Substitutions in a minibinder against a Pyrobaculum sulfur carrier

The target is the molybdopterin synthase sulfur carrier subunit from Pyrobaculum.

Target sequence: MRVLVKIFGPKYFGLDTYDVITLVLDLKEGATVGDVMEELEKRYPGLRQKLLRGEEIIPMHDIWVNGRSIYFLQGLKTALAEGDVVQIIPPFGG

Starting binder sequence: MTPREKIDLFGEFYAEMAAVIKRVEAEGKTEELVREVVAVLEKYRRRFEERGALEIAAMLKVRGDDFARLLQ

Modelled complex:
Amino acid sequence: MRVLVKIFGPKYFGLDTYDVITLVLDLKEGATVGDVMEELEKRYPGLRQKLLRGEEIIPMHDIWVNGRSIYFLQGLKTALAEGDVVQIIPPFGG
Amino acid sequence: MTPREKIDLFGEFYAEMAAVIKRVEAEGKTEELVREVVAVLEKYRRRFEERGALEIAAMLKVRGDDFARLLQ
């Protein structure tokens, strides 16, 4: 199944751009937000530690599925479906 | 708001915010630039709230309140 990932504020995650990074990921059926994080870590080593503390989102950061925070879903265990959009939300602070 | 509408409006917000944040990175957190950051956050907080995306609006309010403390 295919999901779209949008990384907002890549500079906050150690990536040298302000442009939104957009990726299409091919994931197995039943894949979760956690599986997306594993794929992002492969592509951008060190990204997980700038967004997560253990399995919790670092304060002022977030991960959204179709415009809704995973805090209101099942966290990293939130199941994804074909065409879902996962947004990585930076702190927007200094 | 539909998921697509939330995604699209957030993209508009980010375009404005990124422009201001680039200036903050280059010039520092001047009073003028901090006021601009707060203004963009409040503009989009209101737009999301008016359309019923209250979770996103609340997030933007928290961020705006944090920046506004720099003006004290």

Nothing here rests on measurement; every structure and every effect on binding is predicted.

Q: Phe10, in the binder's first helix, rests against target Phe8, Trp64, Ile89 and Phe92. Can you tell me whether F10V improves or worsens predicted binding?

A: It worsens it greatly, and the starting design remains the incumbent, the best so far. The mutant cannot be placed reliably on the target. Valine is probably too short to fill this hydrophobic patch.

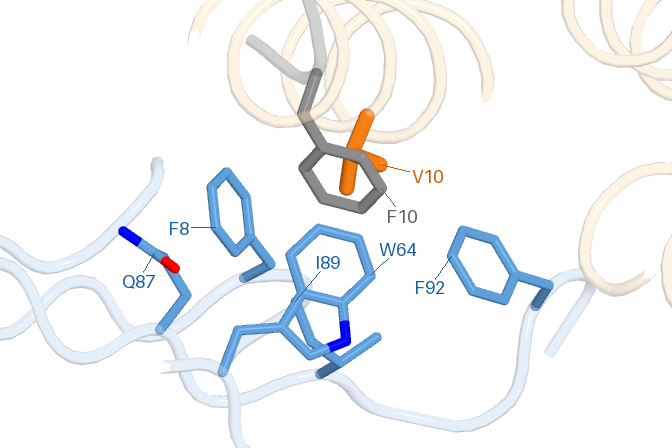
F10V beside target Phe8, Trp64, Ile89 and Phe92, with the old side chain gray, the new one orange and target residues blue. These views use one predicted model apiece and draw its polar contacts as dashes; the text counts only contacts that most of the models share.

Q: Binder Met17, also in the first helix, touches target Phe92. Does M17F impair predicted binding?

A: No, it improves it greatly, and this mutant becomes the incumbent. Phe17 still meets target Phe92, and a rigid ring may fit that aromatic partner better than flexible methionine does. Among other shifts, binder Lys22 gains a salt bridge to target Asp19.

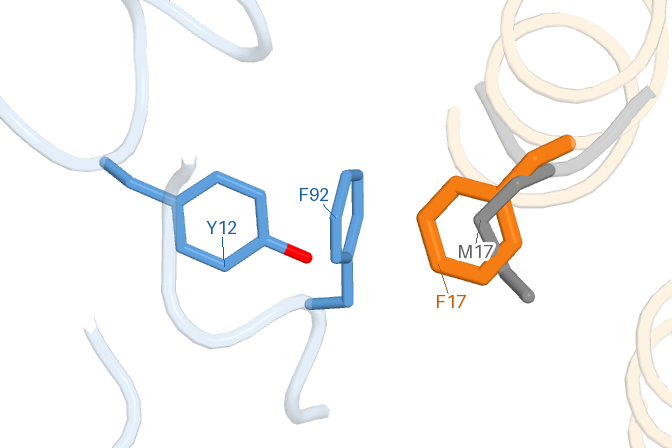
M17F with target Tyr12 and Phe92.

Q: Tyr14, in the binder's first helix, contacts target Phe8, Gly9, Tyr18, Val20 and Phe92, and hydrogen-bonds to the backbone of Gly9 and Tyr18. Would you expect Y14M to help the binder engage the target?

A: No, it should hinder engagement severely, so the incumbent stands. Met14 reaches only target Phe8 and Phe92. The likely cost is losing both the ring's broad surface and the hydroxyl that can bond to the target's loops.

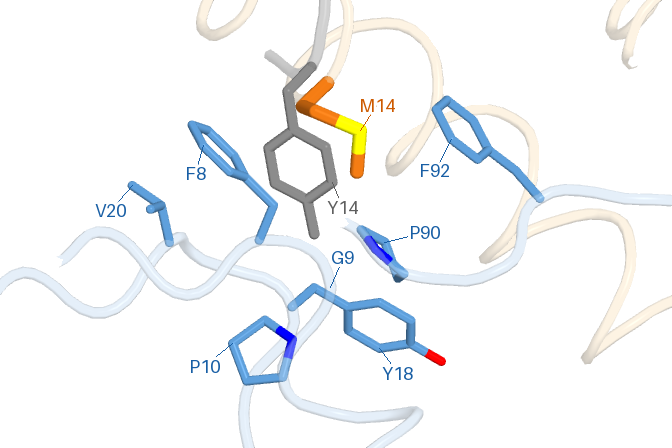
Y14M with target Phe8, Gly9, Tyr18, Val20 and Phe92.

Q: Binder Ile7, early in the first helix, lies against target Val85. Is I7Q predicted to improve or worsen binding?

A: It is predicted to worsen it sharply, and Ile7 stays. No dependable bound arrangement emerges, so the new contacts are unknown. A polar amide is plausibly a poor partner for the nonpolar valine on this target strand.

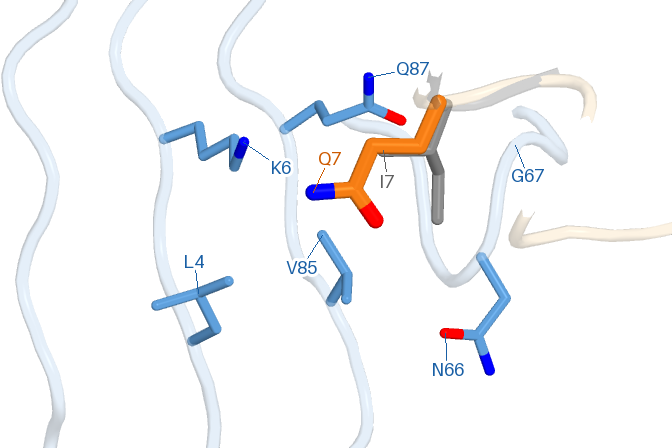
I7Q laid onto the earlier design's pose, with target residues including Val85 and Gln87.

Q: Phe67, in the binder's third helix, lies along Gly93 and Gly94 at the target's tail. Does F67W impair modelled binding?

A: No, it improves it, and the mutant takes over as incumbent. Trp67 keeps the glycine contacts and adds a hydrogen bond to the backbone of target Phe92, although binder Lys22 loses its salt bridge. Tryptophan probably suits this exposed backbone because it combines a flat face with an NH donor.

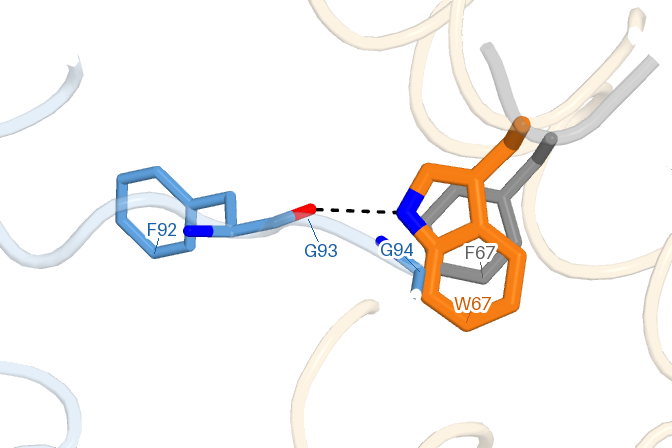
F67W with target Phe92, Gly93 and Gly94.

Q: With Trp67 in place, binder Tyr14 has the same partners, including its bonds to the backbone of target Gly9 and Tyr18. Would you expect Y14M to help in this setting?

A: No, it should be a major hindrance, and Tyr14 is kept. Methionine again touches only target Phe8 and Phe92. The added bond at the target's tail apparently cannot replace what tyrosine supplies.

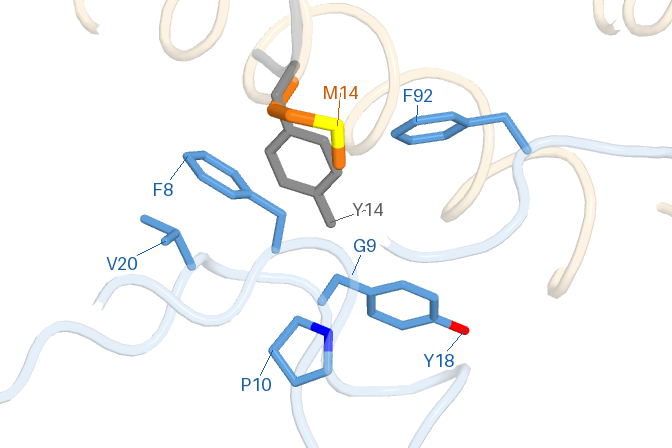
Y14M among target Phe8, Gly9, Pro10, Tyr18, Val20 and Phe92.

Q: Binder Phe10 still sits among target Phe8, Trp64, Ile89 and Phe92. Can you tell me whether F10L improves or worsens computed binding?

A: It worsens it greatly, leaving the incumbent unchanged. The mutant finds no convincing position on the target. Leucine is hydrophobic and longer than valine, which suggests that the patch needs phenylalanine's size or flat shape as well as its nonpolar character.

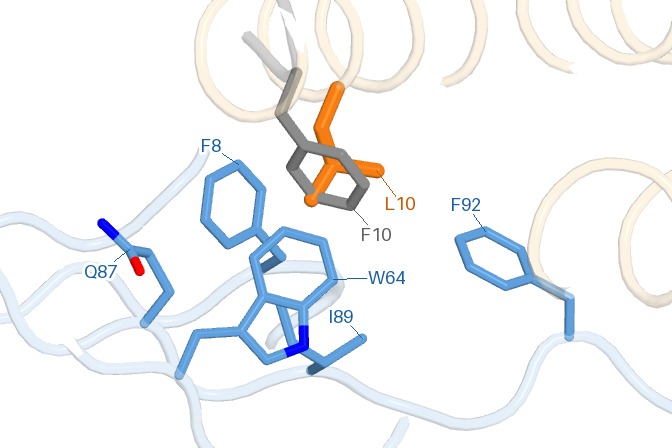
F10L with target Phe8, Trp64, Ile89 and Phe92.

Q: Phe13, in the binder's first helix, leans on target Phe92. Does F13I impair predicted binding?

A: Yes, severely, and the substitution is dropped. Ile13 makes no lasting contact with the target. Its shorter, branched side chain probably cannot span the distance that the ring covers.

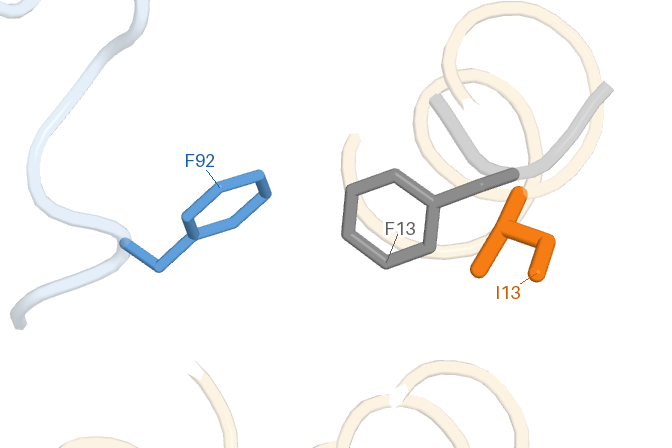
F13I with target Phe92.

Q: Arg63, in the binder's third helix, touches target Met60 and Pro91 and hydrogen-bonds to their backbone. Would you expect R63E to help the binder engage the target?

A: No, predicted engagement seems about the same, and the incumbent keeps Arg63. Glu63 instead touches target Phe92 and bonds to the backbone of Phe92 and Gly93. Backbone offers both donors and acceptors, so the charge reversal may just trade contacts, or this position may contribute little.

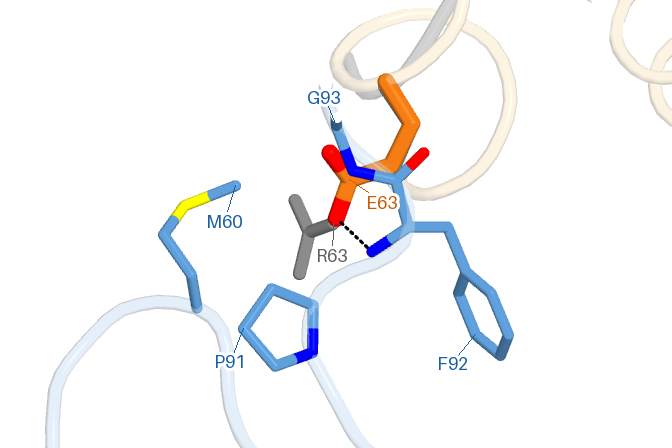
R63E with target Met60, Pro91, Phe92 and Gly93.

Q: Binder Trp67 covers target Gly93 and Gly94 and bonds to the backbone of Phe92. Does W67E improve or worsen predicted binding?

A: It worsens it, so Trp67 remains. Glu67 has no stable partner on the target, and binder Lys29 loses its hold on target Gly94. Glutamate lacks the ring and the donor, and new contacts elsewhere seem unable to compensate.

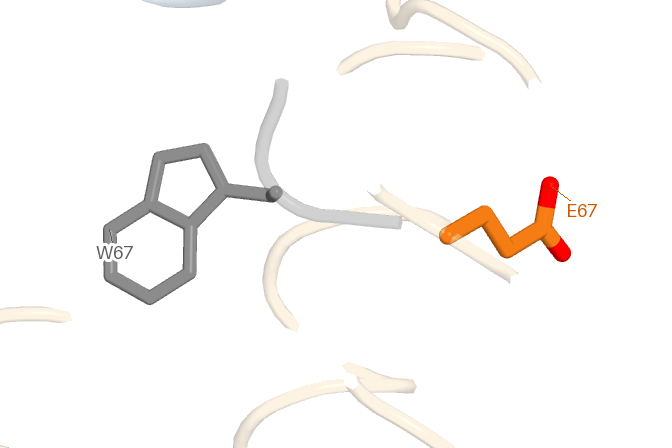
W67E with the old binder laid onto the new pose and no target residue near enough to draw.

Q: Starting again from binder Trp67 and its contacts with target Phe92, Gly93 and Gly94, does W67H impair computed binding?

A: Yes, greatly, and the incumbent holds. His67 does not settle against the target, and binder Met59 shifts from target Trp64 to Ile89. Histidine has a ring and can donate a hydrogen bond, but may lack tryptophan's reach. The contacts do not clearly explain why the penalty exceeds glutamate's.

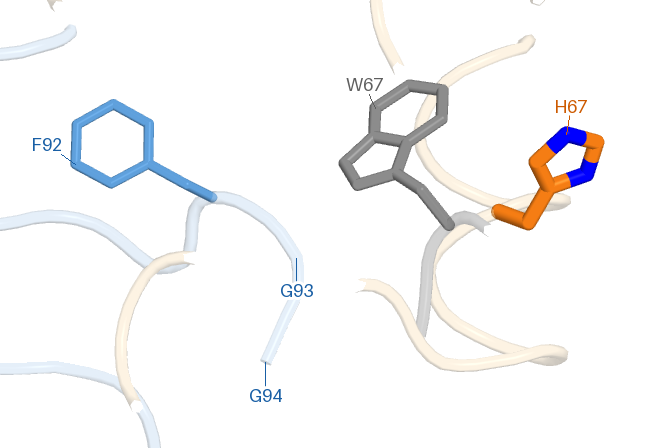
W67H with target Phe92, Gly93 and Gly94.

Q: Binder Phe13 has target Phe92 as its partner. Would you expect F13W to help engagement?

A: No, it should hinder it badly, and Phe13 is retained. The modelled complex is too uncertain to show contacts. Tryptophan may be too bulky here, which together with the isoleucine result suggests a space closely matched to phenylalanine.

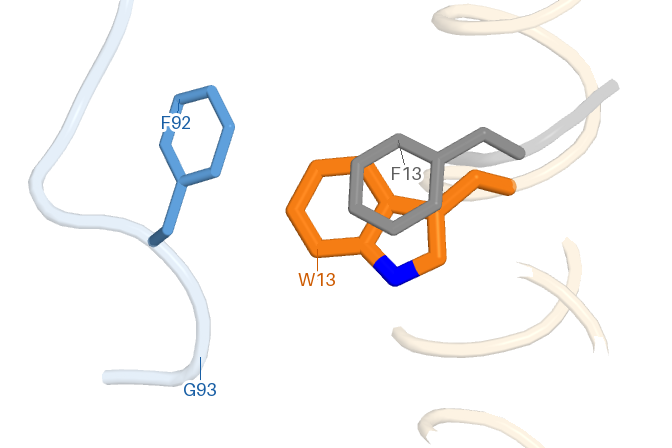
F13W with target Phe92 and Gly93.

Q: Ala18, in the binder's first helix, makes no consistent contact with the target. Can you tell me whether A18K improves or worsens predicted binding?

A: It improves it, making this mutant the incumbent. Lys18 lies against target Tyr18 and forms a salt bridge with target Asp19. Lysine seems to suit this loop because its hydrocarbon stem can meet the ring while its charged tip reaches the acid.

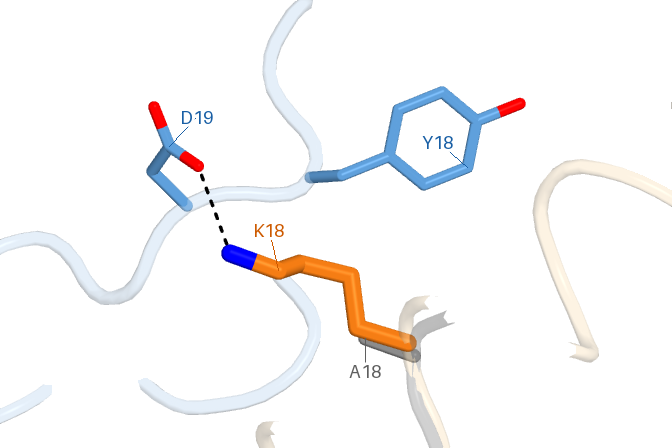
A18K with target Tyr18 and Asp19.

Q: Binder Arg63 now bonds to the backbone of target Met60, Pro90 and Pro91. Does R63V impair binding?

A: No; predicted binding is left essentially intact, and the incumbent is unchanged. Val63 touches target Phe92, while binder Asp66 gains a bond to the backbone of target Gly94. Since glutamate and valine both serve, arginine's hydrogen bonds appear replaceable.

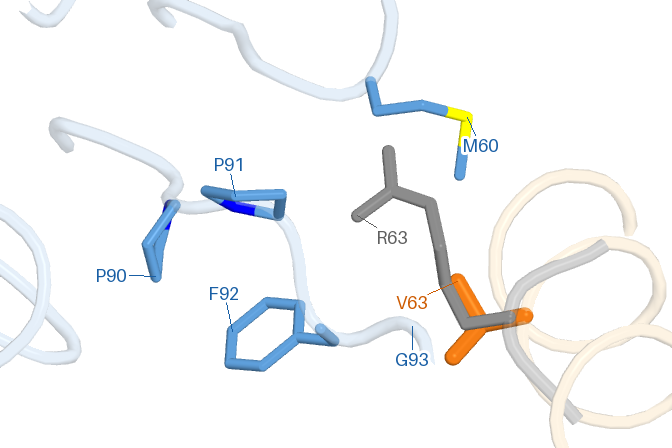
R63V with target Met60, Pro90, Pro91 and Phe92.

Q: Binder Phe17 sits against target Phe92. Would you expect F17G to help the binder engage the target?

A: No, it should hinder engagement greatly, so Phe17 stays. Gly17 makes no sustained contact, and binder Phe10 also parts from target Phe92. Removing the ring probably loosens the aromatic cluster, and glycine may destabilize the helix too.

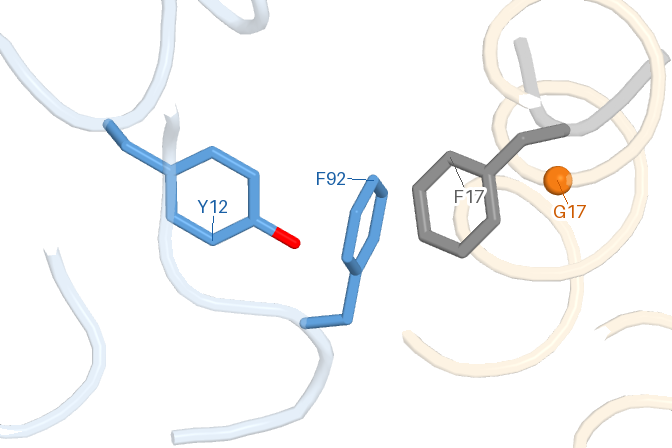
F17G with target Tyr12 and Phe92.

Q: In the incumbent carrying Lys18, Phe10 contacts target Phe8, Trp64, Ile89 and Phe92. Does F10L improve or worsen modelled binding here?

A: It worsens it greatly, and Phe10 is kept. This time the contacts can be read: Leu10 retains target Phe8 and Trp64 but misses Ile89 and Phe92. That supports the idea that smaller aliphatic side chains cover too little of the patch.

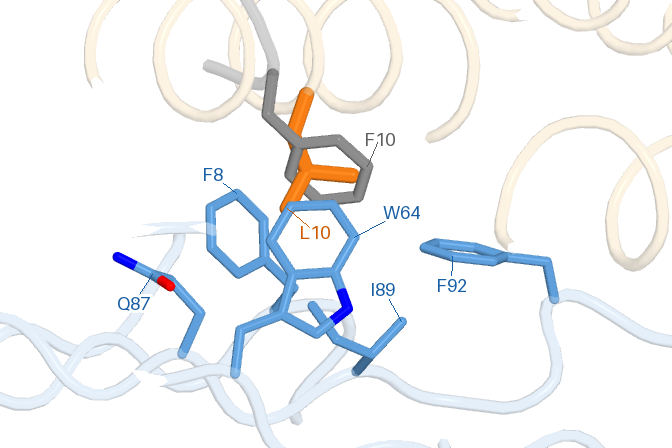
F10L among target Phe8, Trp64, Gln87, Ile89 and Phe92.

The best design of the series carries M17F/A18K/F67W and is predicted to bind far better than the start, with a confidently modelled interface.

Final binder sequence: MTPREKIDLFGEFYAEFKAVIKRVEAEGKTEELVREVVAVLEKYRRRFEERGALEIAAMLKVRGDDWARLLQ

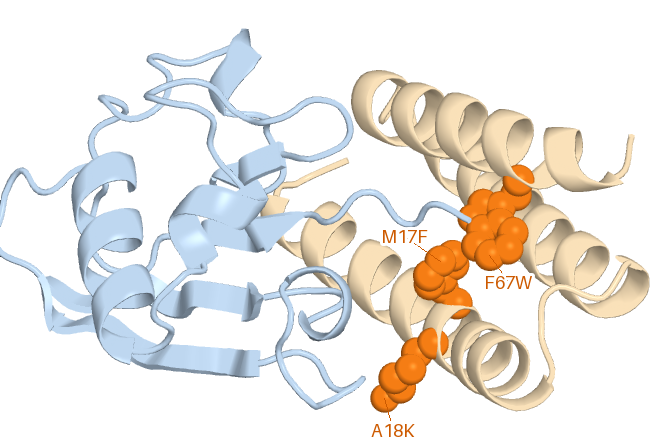
The whole final complex, with the target pale blue, the binder pale orange and the side chains of M17F/A18K/F67W as orange spheres.

The predictions favor a binder that surrounds target Phe92 with aromatic rings: phenylalanine at binder positions 10, 13 and 17, and tyrosine at 14. Binder Phe10 also covers target Phe8, Trp64 and Ile89, while binder Tyr14 bonds to loop backbone. Around this core they favor nonpolar isoleucine at 7 against target Val85, lysine at 18 beside target Tyr18 and Asp19, and tryptophan at 67 along the target's glycine tail. Binder position 63 is permissive, accepting arginine, glutamate or valine. For predicted binding, the things to avoid are smaller or nonaromatic side chains in the core, tryptophan at 13, glutamine at 7, and glutamate or histidine at 67.